# Nanobody mutations against a Methanosarcinales methyltransferase

The target is methylated-DNA--[protein]-cysteine S-methyltransferase from Methanosarcinales.

Target sequence: MDERKKLNDLVRYFSGEVIDFSYYEVDLSYLSDFEQKVLLEARKIPYGSVVTYSMLAEQIGQPGAARAVGNALRKNPTLVVIPCHRVVAKNGIGGYVLGVDAKRRLLELERRGLRHKAGRTLMGGRTV

Starting nanobody, numbered sequentially along the chain: EVQLQESGGGLVQAGGSLRLSCAASGSWDFAYAVGWYRQAPGKQREVVAVIIIQVGRTYVDSVKGRFTISRDNAKNTVYLQMNSLKPEDTAVYYCNVPYPFDGVSPEWGKGTLVTVSS

A model of the two together, with the target as the first chain:
Amino acid sequence: MDERKKLNDLVRYFSGEVIDFSYYEVDLSYLSDFEQKVLLEARKIPYGSVVTYSMLAEQIGQPGAARAVGNALRKNPTLVVIPCHRVVAKNGIGGYVLGVDAKRRLLELERRGLRHKAGRTLMGGRTV
Amino acid sequence: EVQLQESGGGLVQAGGSLRLSCAASGSWDFAYAVGWYRQAPGKQREVVAVIIIQVGRTYVDSVKGRFTISRDNAKNTVYLQMNSLKPEDTAVYYCNVPYPFDGVSPEWGKGTLVTVSS
């Protein structure tokens, strides 16, 4: 049942809906403690927001570990649900397990999704 | 507008395999994801597999390890390889492509019937 709901929410996500995947169960038990911390911290990045590899390293108490953070993010077992595409380099988009083009498209989808949602509110909010 | 055509269904014994095809009449260049869905008699249509931007793949638990979704961009075709089929996999199978903002999602096709006999 949870996987079926997850797949339905993935379809809605790709249709441009703002979806929060942070409630889904993920099995990270086969990963190192460091890798688990990185992936769990990445789950906290909101839809339409980004952080840098260095910022994520600081958030897990490992300043200076940006390269190791990047390596850990490549071990993401469930793309989009764990939003590693929201972790970027300081001076660019950075890498992604599905390639840079896929990452750019996911980030673009989220920017457009926030703008579309904001355009439908009475307040007319701005995307972050 | 992209039109989708499913094919490859048929009658197969339990434990057998089928390969479904989802052919698009136009370019998939702006499609972020393609999903395979199934609808068993008396049930709602449900998603069983999604391929994300050509390489990312996610499946429902009931088909993990048995089904594989893949994409051939040169042919504008997405496949669902179904191995170790079970009677509970019996359904009409459909594909679809969500378009988030600029387009109209394709209408659902006729689907392709998969019948798995015990």
């Amino acid at each position: 049942m949870d996987e079926r709901k997850k797949l339905n929410d993935l379809v809605r996500y790709f249709s441009g809906e703002v979806i929060d995947f942070s409630y889904y169960e993920v099995d990270l038990s086969y990963l190192s403690d460091f890798e688990q911390k990185v992936l769990l911290e990445a789950r906290k990045i909101p839809y339409g927001s980004v952080v840098t590899y260095s910022m994520l390293a600081e958030q897990i108490g490992q300043p200076g570990a940006a390269r190791a953070v990047g390596n850990a993010l490549r071990k993401n077992p469930t793309l989009v649900v764990i939003p590693c595409h929201r972790v970027v380099a300081k001076n660019g988009i950075g890498g992604y397990v599905l390639g840079v083009d896929a990452k750019r498209r996911l980030l673009e989808l989220e920017r457009r999704g926030l703008r579309h949602k904001a355009g439908r509110t009475l307040m007319g909010g701005r995307t972050v | 507008e992209v039109q989708l055509q499913e094919s490859g269904g048929g009658l197969v014994q339990a434990g057998g395999s089928l390969r479904l095809s989802c052919a698009a009449s136009g370019s998939w260049d702006f499609a972020y994801a393609v999903g395979w869905y199934r609808q068993a008699p008396g049930k709602q249509r449900e998603v069983v597999a999604v391929i994300i931007i050509q390489v990312g793949r996610t499946y429902v638990d009931s088909v993990k390890g048995r089904f594989t979704i893949s994409r051939d961009n040169a042919k504008n075709t997405v496949y669902l390889q179904m191995n170790s089929l079970k009677p509970e996999d019996t359904a009409v199978y459909y594909c679809n492509v969500p378009y988030p903002f600029d387009g109209v999602s394709p209408e659902w096709g006729k689907g392709t019937l998969v019948t798995v006999s015990s």

All structures and outcomes here are a model's predictions, plausible but never checked by measurement.

## Alanine in place of Tyr32 and Thr58

The binder's Tyr32, in CDR1, rests against the target's Phe14, Arg105 and Leu109, while Thr58, in CDR2, meets its Leu7 and Leu10. These mutations make for a worse predicted binder. The model finds no reliable placement, and neither alanine can be blamed individually.

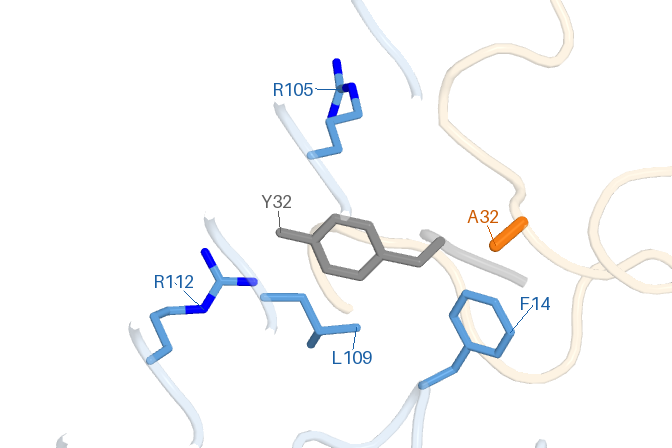
Alanine in place of Tyr32 near Phe14, Arg105 and Leu109, with the old side chain gray, the new one orange and target residues blue. The close-ups each come from a single predicted structure, whose polar contacts are dashed; the text counts only contacts that most of the models share.

## Lysine in place of Thr58, isoleucine in place of Tyr59

Beside Thr58, the binder's Tyr59 only grazes the target's Glu3 and Leu7. In a word, the prediction is worse. The pose is uncertain, though a charged lysine may sit poorly against the target's leucines.

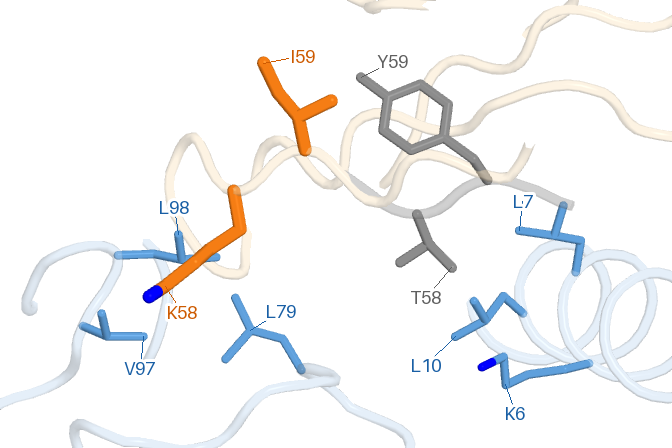
Lysine 58 and isoleucine 59 near the target's Lys6, Leu7 and Leu10, with the variant laid onto the earlier pose.

## Tyrosine in place of Gly56

Gly56, in CDR2, makes no lasting contact with the target. With tyrosine there, the modelled hold tightens. Tyr56 lies against the target's Leu79 and Leu98 and hydrogen-bonds to the Leu79 backbone, probably exploiting a greasy loop surface that glycine cannot reach. This variant becomes the running best.

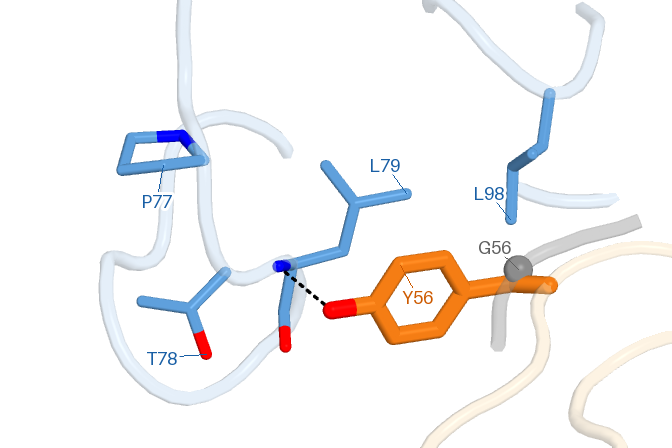
Tyrosine in place of Gly56, beside the target's Leu79 and Leu98.

## Phenylalanine in place of Val55, alanine in place of Pro98

Val55, in CDR2, touches the target's Leu98, and Pro98, in CDR3, covers its Val11, Phe14 and Ser15. The pair hurts predicted binding. With no dependable pose, the cause stays open.

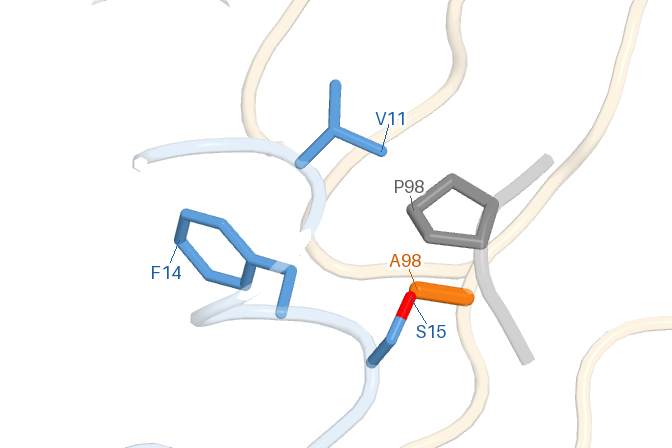
Alanine in place of Pro98, near the target's Val11, Phe14 and Ser15.

## Proline in place of Val55

This time Val55, the contact for the target's Leu98, changes alone. The variant is expected to bind far less tightly than the running best. No convincing complex emerges. Proline restricts the backbone and removes an amide hydrogen, so it may distort CDR2.

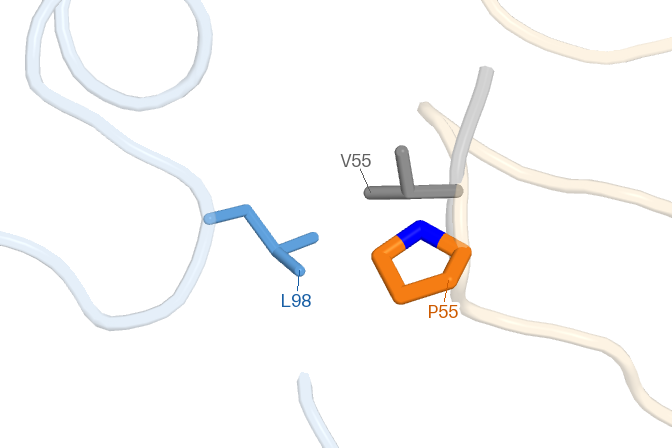
Proline in place of Val55, near the target's Leu98.

## Leucine in place of Ala33

Ala33, in CDR1, reaches only the target's Phe14. With leucine, predicted binding goes up sharply. Leu33 touches the target's Leu10 and Val11 as well as Phe14, apparently filling hydrophobic space that alanine leaves empty. The binder's Ile52 also picks up Leu10. The new running best carries Leu33 and Tyr56.

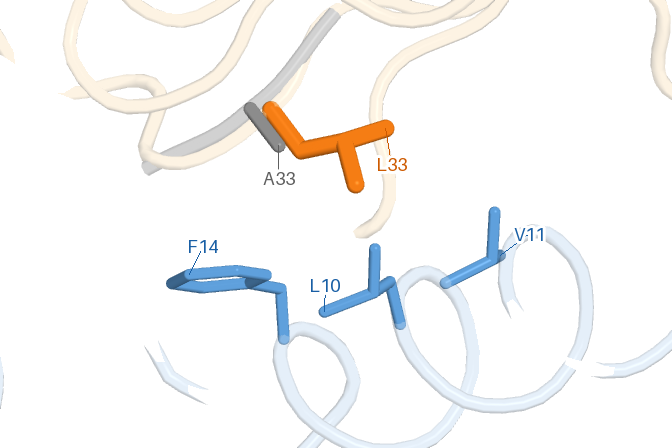
Leucine in place of Ala33, beside the target's Leu10, Val11 and Phe14.

## Arginine in place of Phe101

Phe101, in CDR3, nestles among the target's Gly16, Leu109, Arg112, Gly113 and His116. Arginine makes for a worse binder in the model. It settles on nothing, probably because a flexible, positive side chain is a poor substitute for a flat ring next to the target's own arginine.

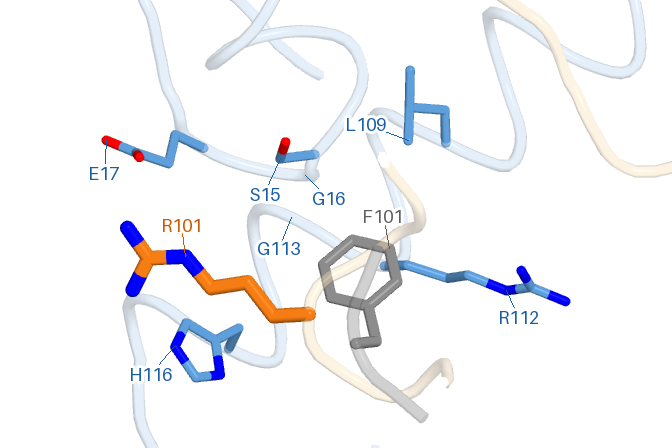
Arginine in place of Phe101, near the target's Leu109, Arg112 and His116.

## Serine in place of Tyr32

In the running best, Tyr32 contacts the target's Phe14, Arg105 and Leu109 and hydrogen-bonds to the Arg105 backbone. I'd sum up the prediction for serine as roughly neutral. Ser32 keeps only Phe14, so the ring seems to matter less than its contacts suggest. The running best retains tyrosine.

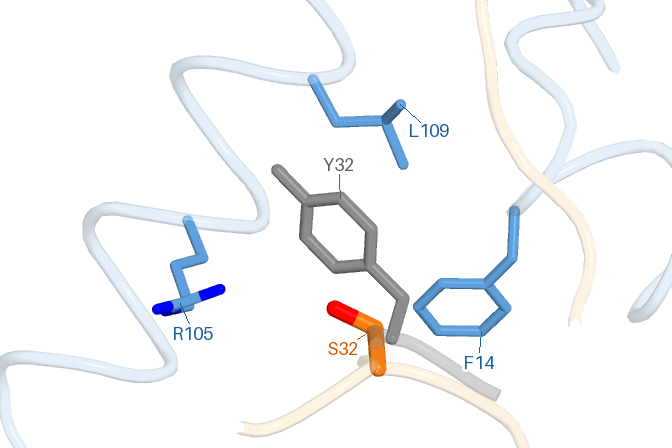
Serine in place of Tyr32, near the target's Phe14, Arg105 and Leu109.

## Tryptophan in place of Tyr59, alanine in place of Pro98

Tyr59 skims the target's Glu3 and Leu7, while Pro98 sits on its Val11, Phe14 and Ser15. With these mutations, the computed hold loosens. Trp59 hardly reaches Leu7, Ala98 merely brushes Phe14 and Ser15, and the binder's Leu33 and Ile52 leave Leu10. Thinner packing is a plausible cause, though the mutations aren't tested separately.

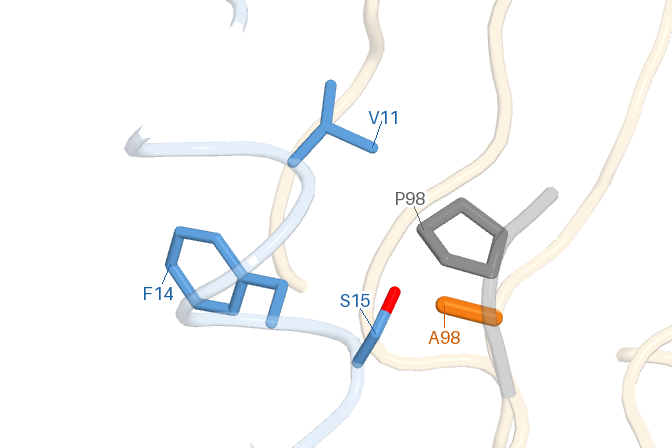
Alanine in place of Pro98, beside the target's Val11, Phe14 and Ser15.

## Tryptophan in place of Phe30, phenylalanine in place of Pro98

Phe30, in CDR1, just brushes the target's Arg105, and Pro98 again starts on its Val11, Phe14 and Ser15. This combination hurts modelled binding badly. Trp30 does settle against Arg105, but Phe98 only grazes Ser15, and packing on the target's Leu7, Leu10 and Leu79 suffers. The larger rings may keep the binder from seating closely.

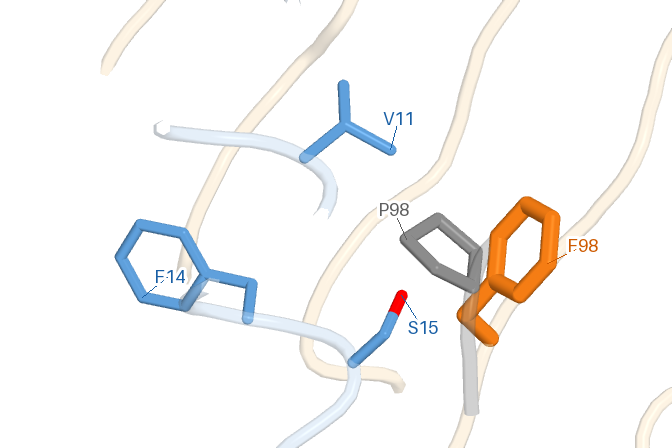
Phenylalanine in place of Pro98, near the target's Val11, Phe14 and Ser15.

## Leucine in place of Ile52, isoleucine in place of Thr58

Ile52, in CDR2, touches the target's Leu10 and Phe14, while Thr58 now meets only its Leu7. This variant is predicted to bind less tightly. Ile58 keeps Leu7, but Leu52 loses Leu10, and the binder's Pro98 slips off Phe14. Side-chain shape may matter here as well as hydrophobicity.

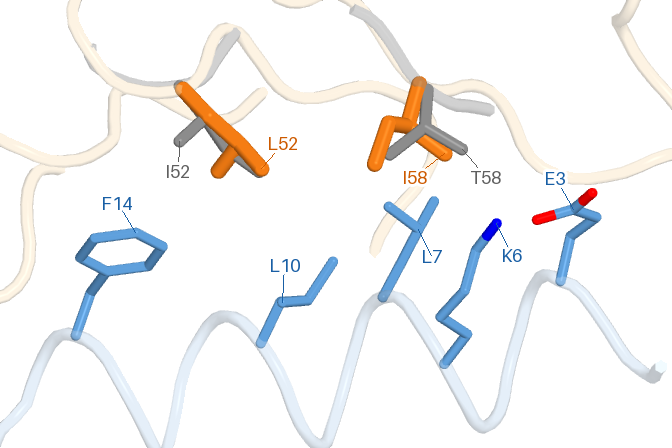
Leucine 52 and isoleucine 58, near the target's Leu7, Leu10 and Phe14.

## Tryptophan in place of Leu33, arginine in place of Tyr59

Leu33 lies against the target's Leu10, Val11 and Phe14, whereas Tyr59 has only glancing contact with its Glu3 and Leu7. Expected binding goes down steeply. The model cannot place the binder reliably. Tryptophan may overfill the space that suits leucine, although the arginine could contribute.

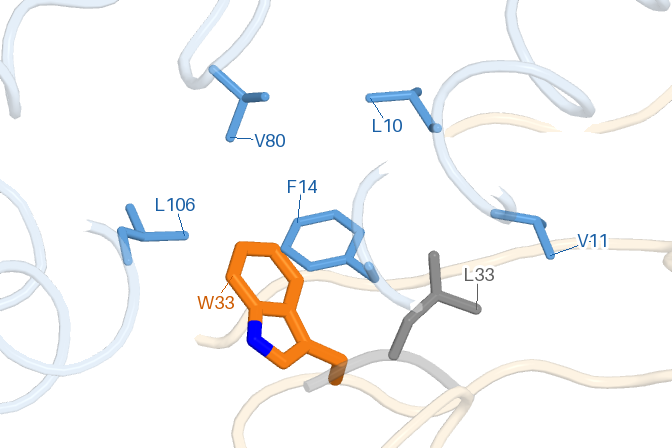
Tryptophan in place of Leu33, near the target's Leu10, Val11 and Phe14.

## Glutamate in place of Tyr32, isoleucine in place of Pro98

Tyr32 and Pro98 both touch the target's Phe14, with Tyr32 extending to its Arg105 and Leu109, and Pro98 to its Val11 and Ser15. The mutations yield a worse predicted binder. Glu32 forms a salt bridge with Arg105 but gives up Leu109, and Ile98 keeps proline's partners. The binder's Leu33 loses Leu10 and its Val50 loses Leu7, which may outweigh the salt bridge.

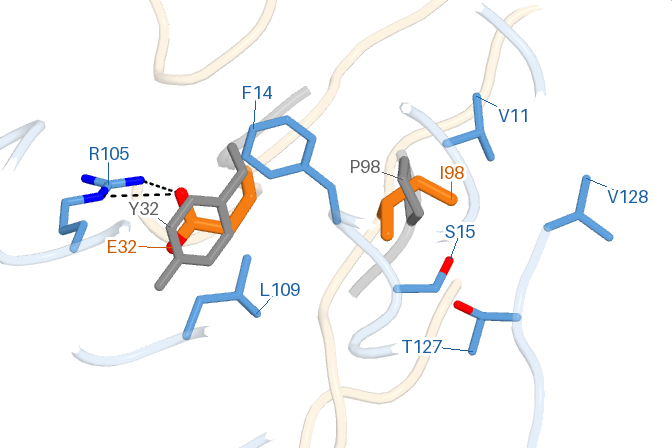
Glutamate 32 and isoleucine 98, near the target's Val11, Phe14, Ser15 and Arg105.

## Phenylalanine in place of Pro100, asparagine in place of Phe101

In CDR3, Pro100 contacts the target's Ser15 and Leu109, and Phe101 spans its Gly16, Leu109, Arg112, Gly113 and His116. The one-word forecast is worse. Phe100 keeps only Leu109, and Asn101 scarcely reaches Arg112. A ring one position earlier seems unable to replace the lost coverage.

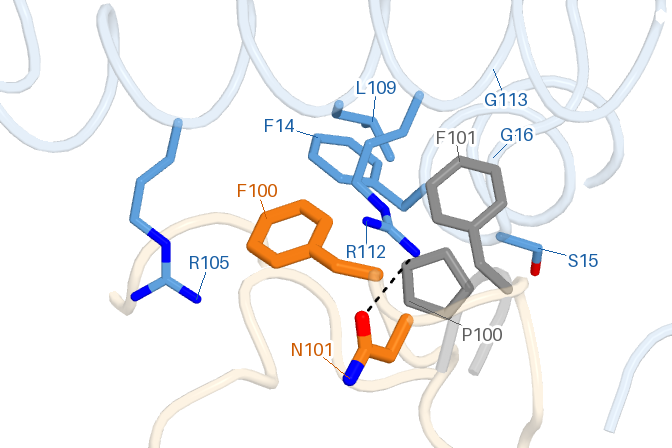
Phenylalanine 100 and asparagine 101, near the target's Ser15, Leu109 and Arg112.

## Threonine in place of Ile52, isoleucine in place of Thr58

Ile52 starts against the target's Leu10 and Phe14, and Thr58 against its Leu7. With this swap, the predicted hold loosens greatly. Thr52 has no stable partner, and the binder's Tyr56 stops packing against the target's Leu79. Ile58 spreads onto the target's Glu3, Lys6 and Leu10, and the binder's Gln54 gains hydrogen bonds, but these don't compensate. Since leucine at 52 fares less badly alongside the same Ile58, this position probably needs a nonpolar side chain.

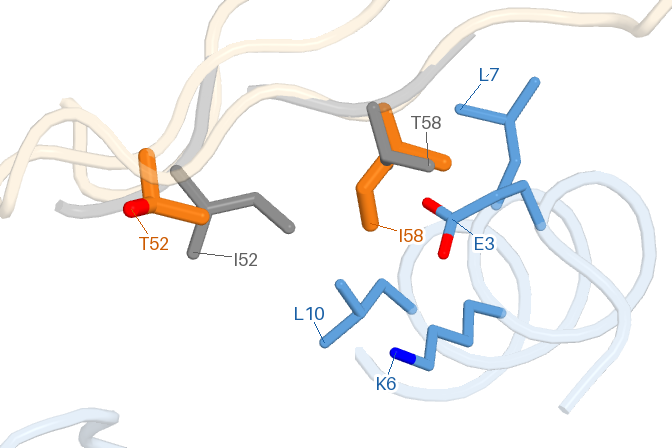
Threonine 52 and isoleucine 58 with the target's Glu3, Lys6, Leu7 and Leu10, the old binder laid onto the new pose.

## Glutamate in place of Asp29, phenylalanine in place of Ile53

Asp29, in CDR1, hydrogen-bonds through its backbone to the target's Arg105, and Ile53, in CDR2, touches the target's Leu98, Ala102 and Leu106. Together, the mutations help predicted binding. Glu29 makes no persistent contact, while Phe53 trades Leu98 for Phe14 and Arg105 and keeps Ala102 and Leu106. A ring bridging these helices is an appealing explanation, but neither mutation is isolated. Both join the running best.

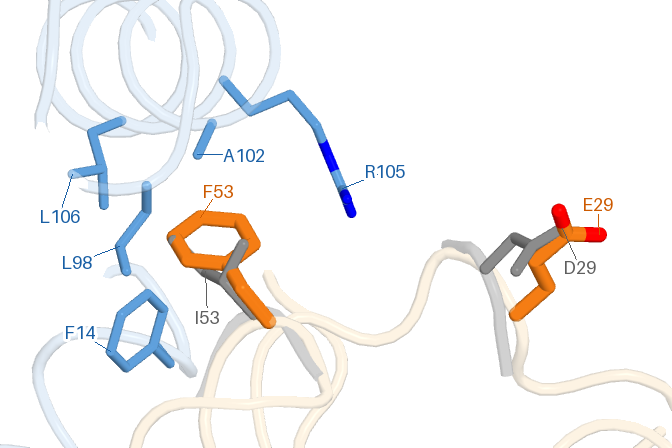
Glutamate 29 and phenylalanine 53, with the target's Phe14, Ala102, Arg105 and Leu106.

## Leucine in place of Tyr32, tyrosine in place of Phe101

Tyr32 rests on the target's Phe14, Arg105 and Leu109, and Phe101 on its Gly16, Leu109, Arg112, Gly113 and His116. The variant is expected to bind less tightly. Leu32 loses Leu109, while Tyr101 hydrogen-bonds to the Leu109 backbone but leaves Gly16, Gly113 and His116. Given the earlier tolerance of serine at 32, I suspect the added hydroxyl at 101, though this pair can't prove it.

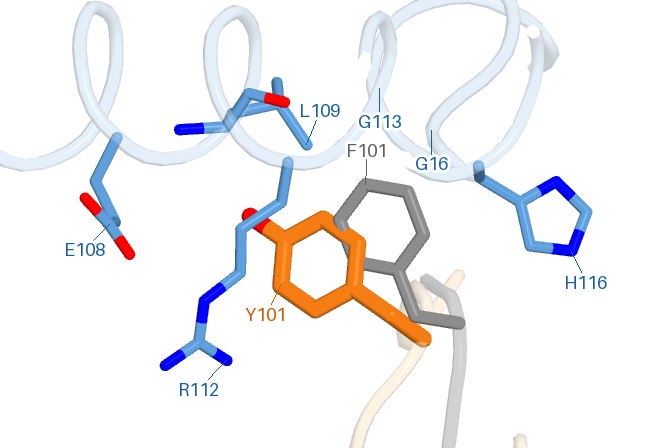
Tyrosine in place of Phe101, near the target's Leu109, Arg112 and His116.

## What this target wants from a binder

The overall best design carries Glu29, Leu33, Phe53 and Tyr56, and is predicted to bind far better than the starting nanobody.

Final sequence: EVQLQESGGGLVQAGGSLRLSCAASGSWEFAYLVGWYRQAPGKQREVVAVIIFQVYRTYVDSVKGRFTISRDNAKNTVYLQMNSLKPEDTAVYYCNVPYPFDGVSPEWGKGTLVTVSS

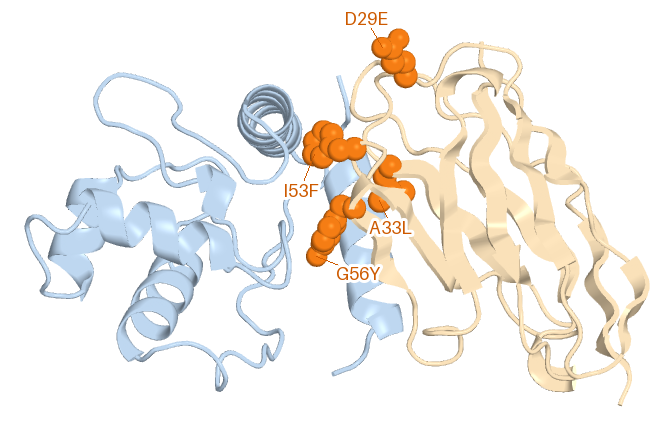
The final complex, with the target pale blue, the binder pale orange and side chains that differ from the start as orange spheres.

The predictions favor close hydrophobic packing around the target's Phe14 and the neighboring helical surfaces. On the binder, that means leucine at 33 against Val11 and Phe14, isoleucine at 52, and probably phenylalanine at 53 reaching Ala102, Arg105 and Leu106. Tyrosine at 56 adds both packing and a backbone hydrogen bond at the target's Leu79, while phenylalanine at 101 covers its Leu109, Arg112 and His116. Framework salt bridges, from the binder's Glu46 to Arg4 and Lys64 to Glu3, are modelled but never directly tested.

The predictions also favor keeping the binder's Thr58, Tyr59 and Pro98, although these are only ever mutated in pairs, while position 32 tolerates serine. They argue against proline at 55, arginine at 101, a polar residue at 52 and probably tryptophan at 33. A new hydrogen bond or salt bridge appears to be a poor trade when it costs existing packing.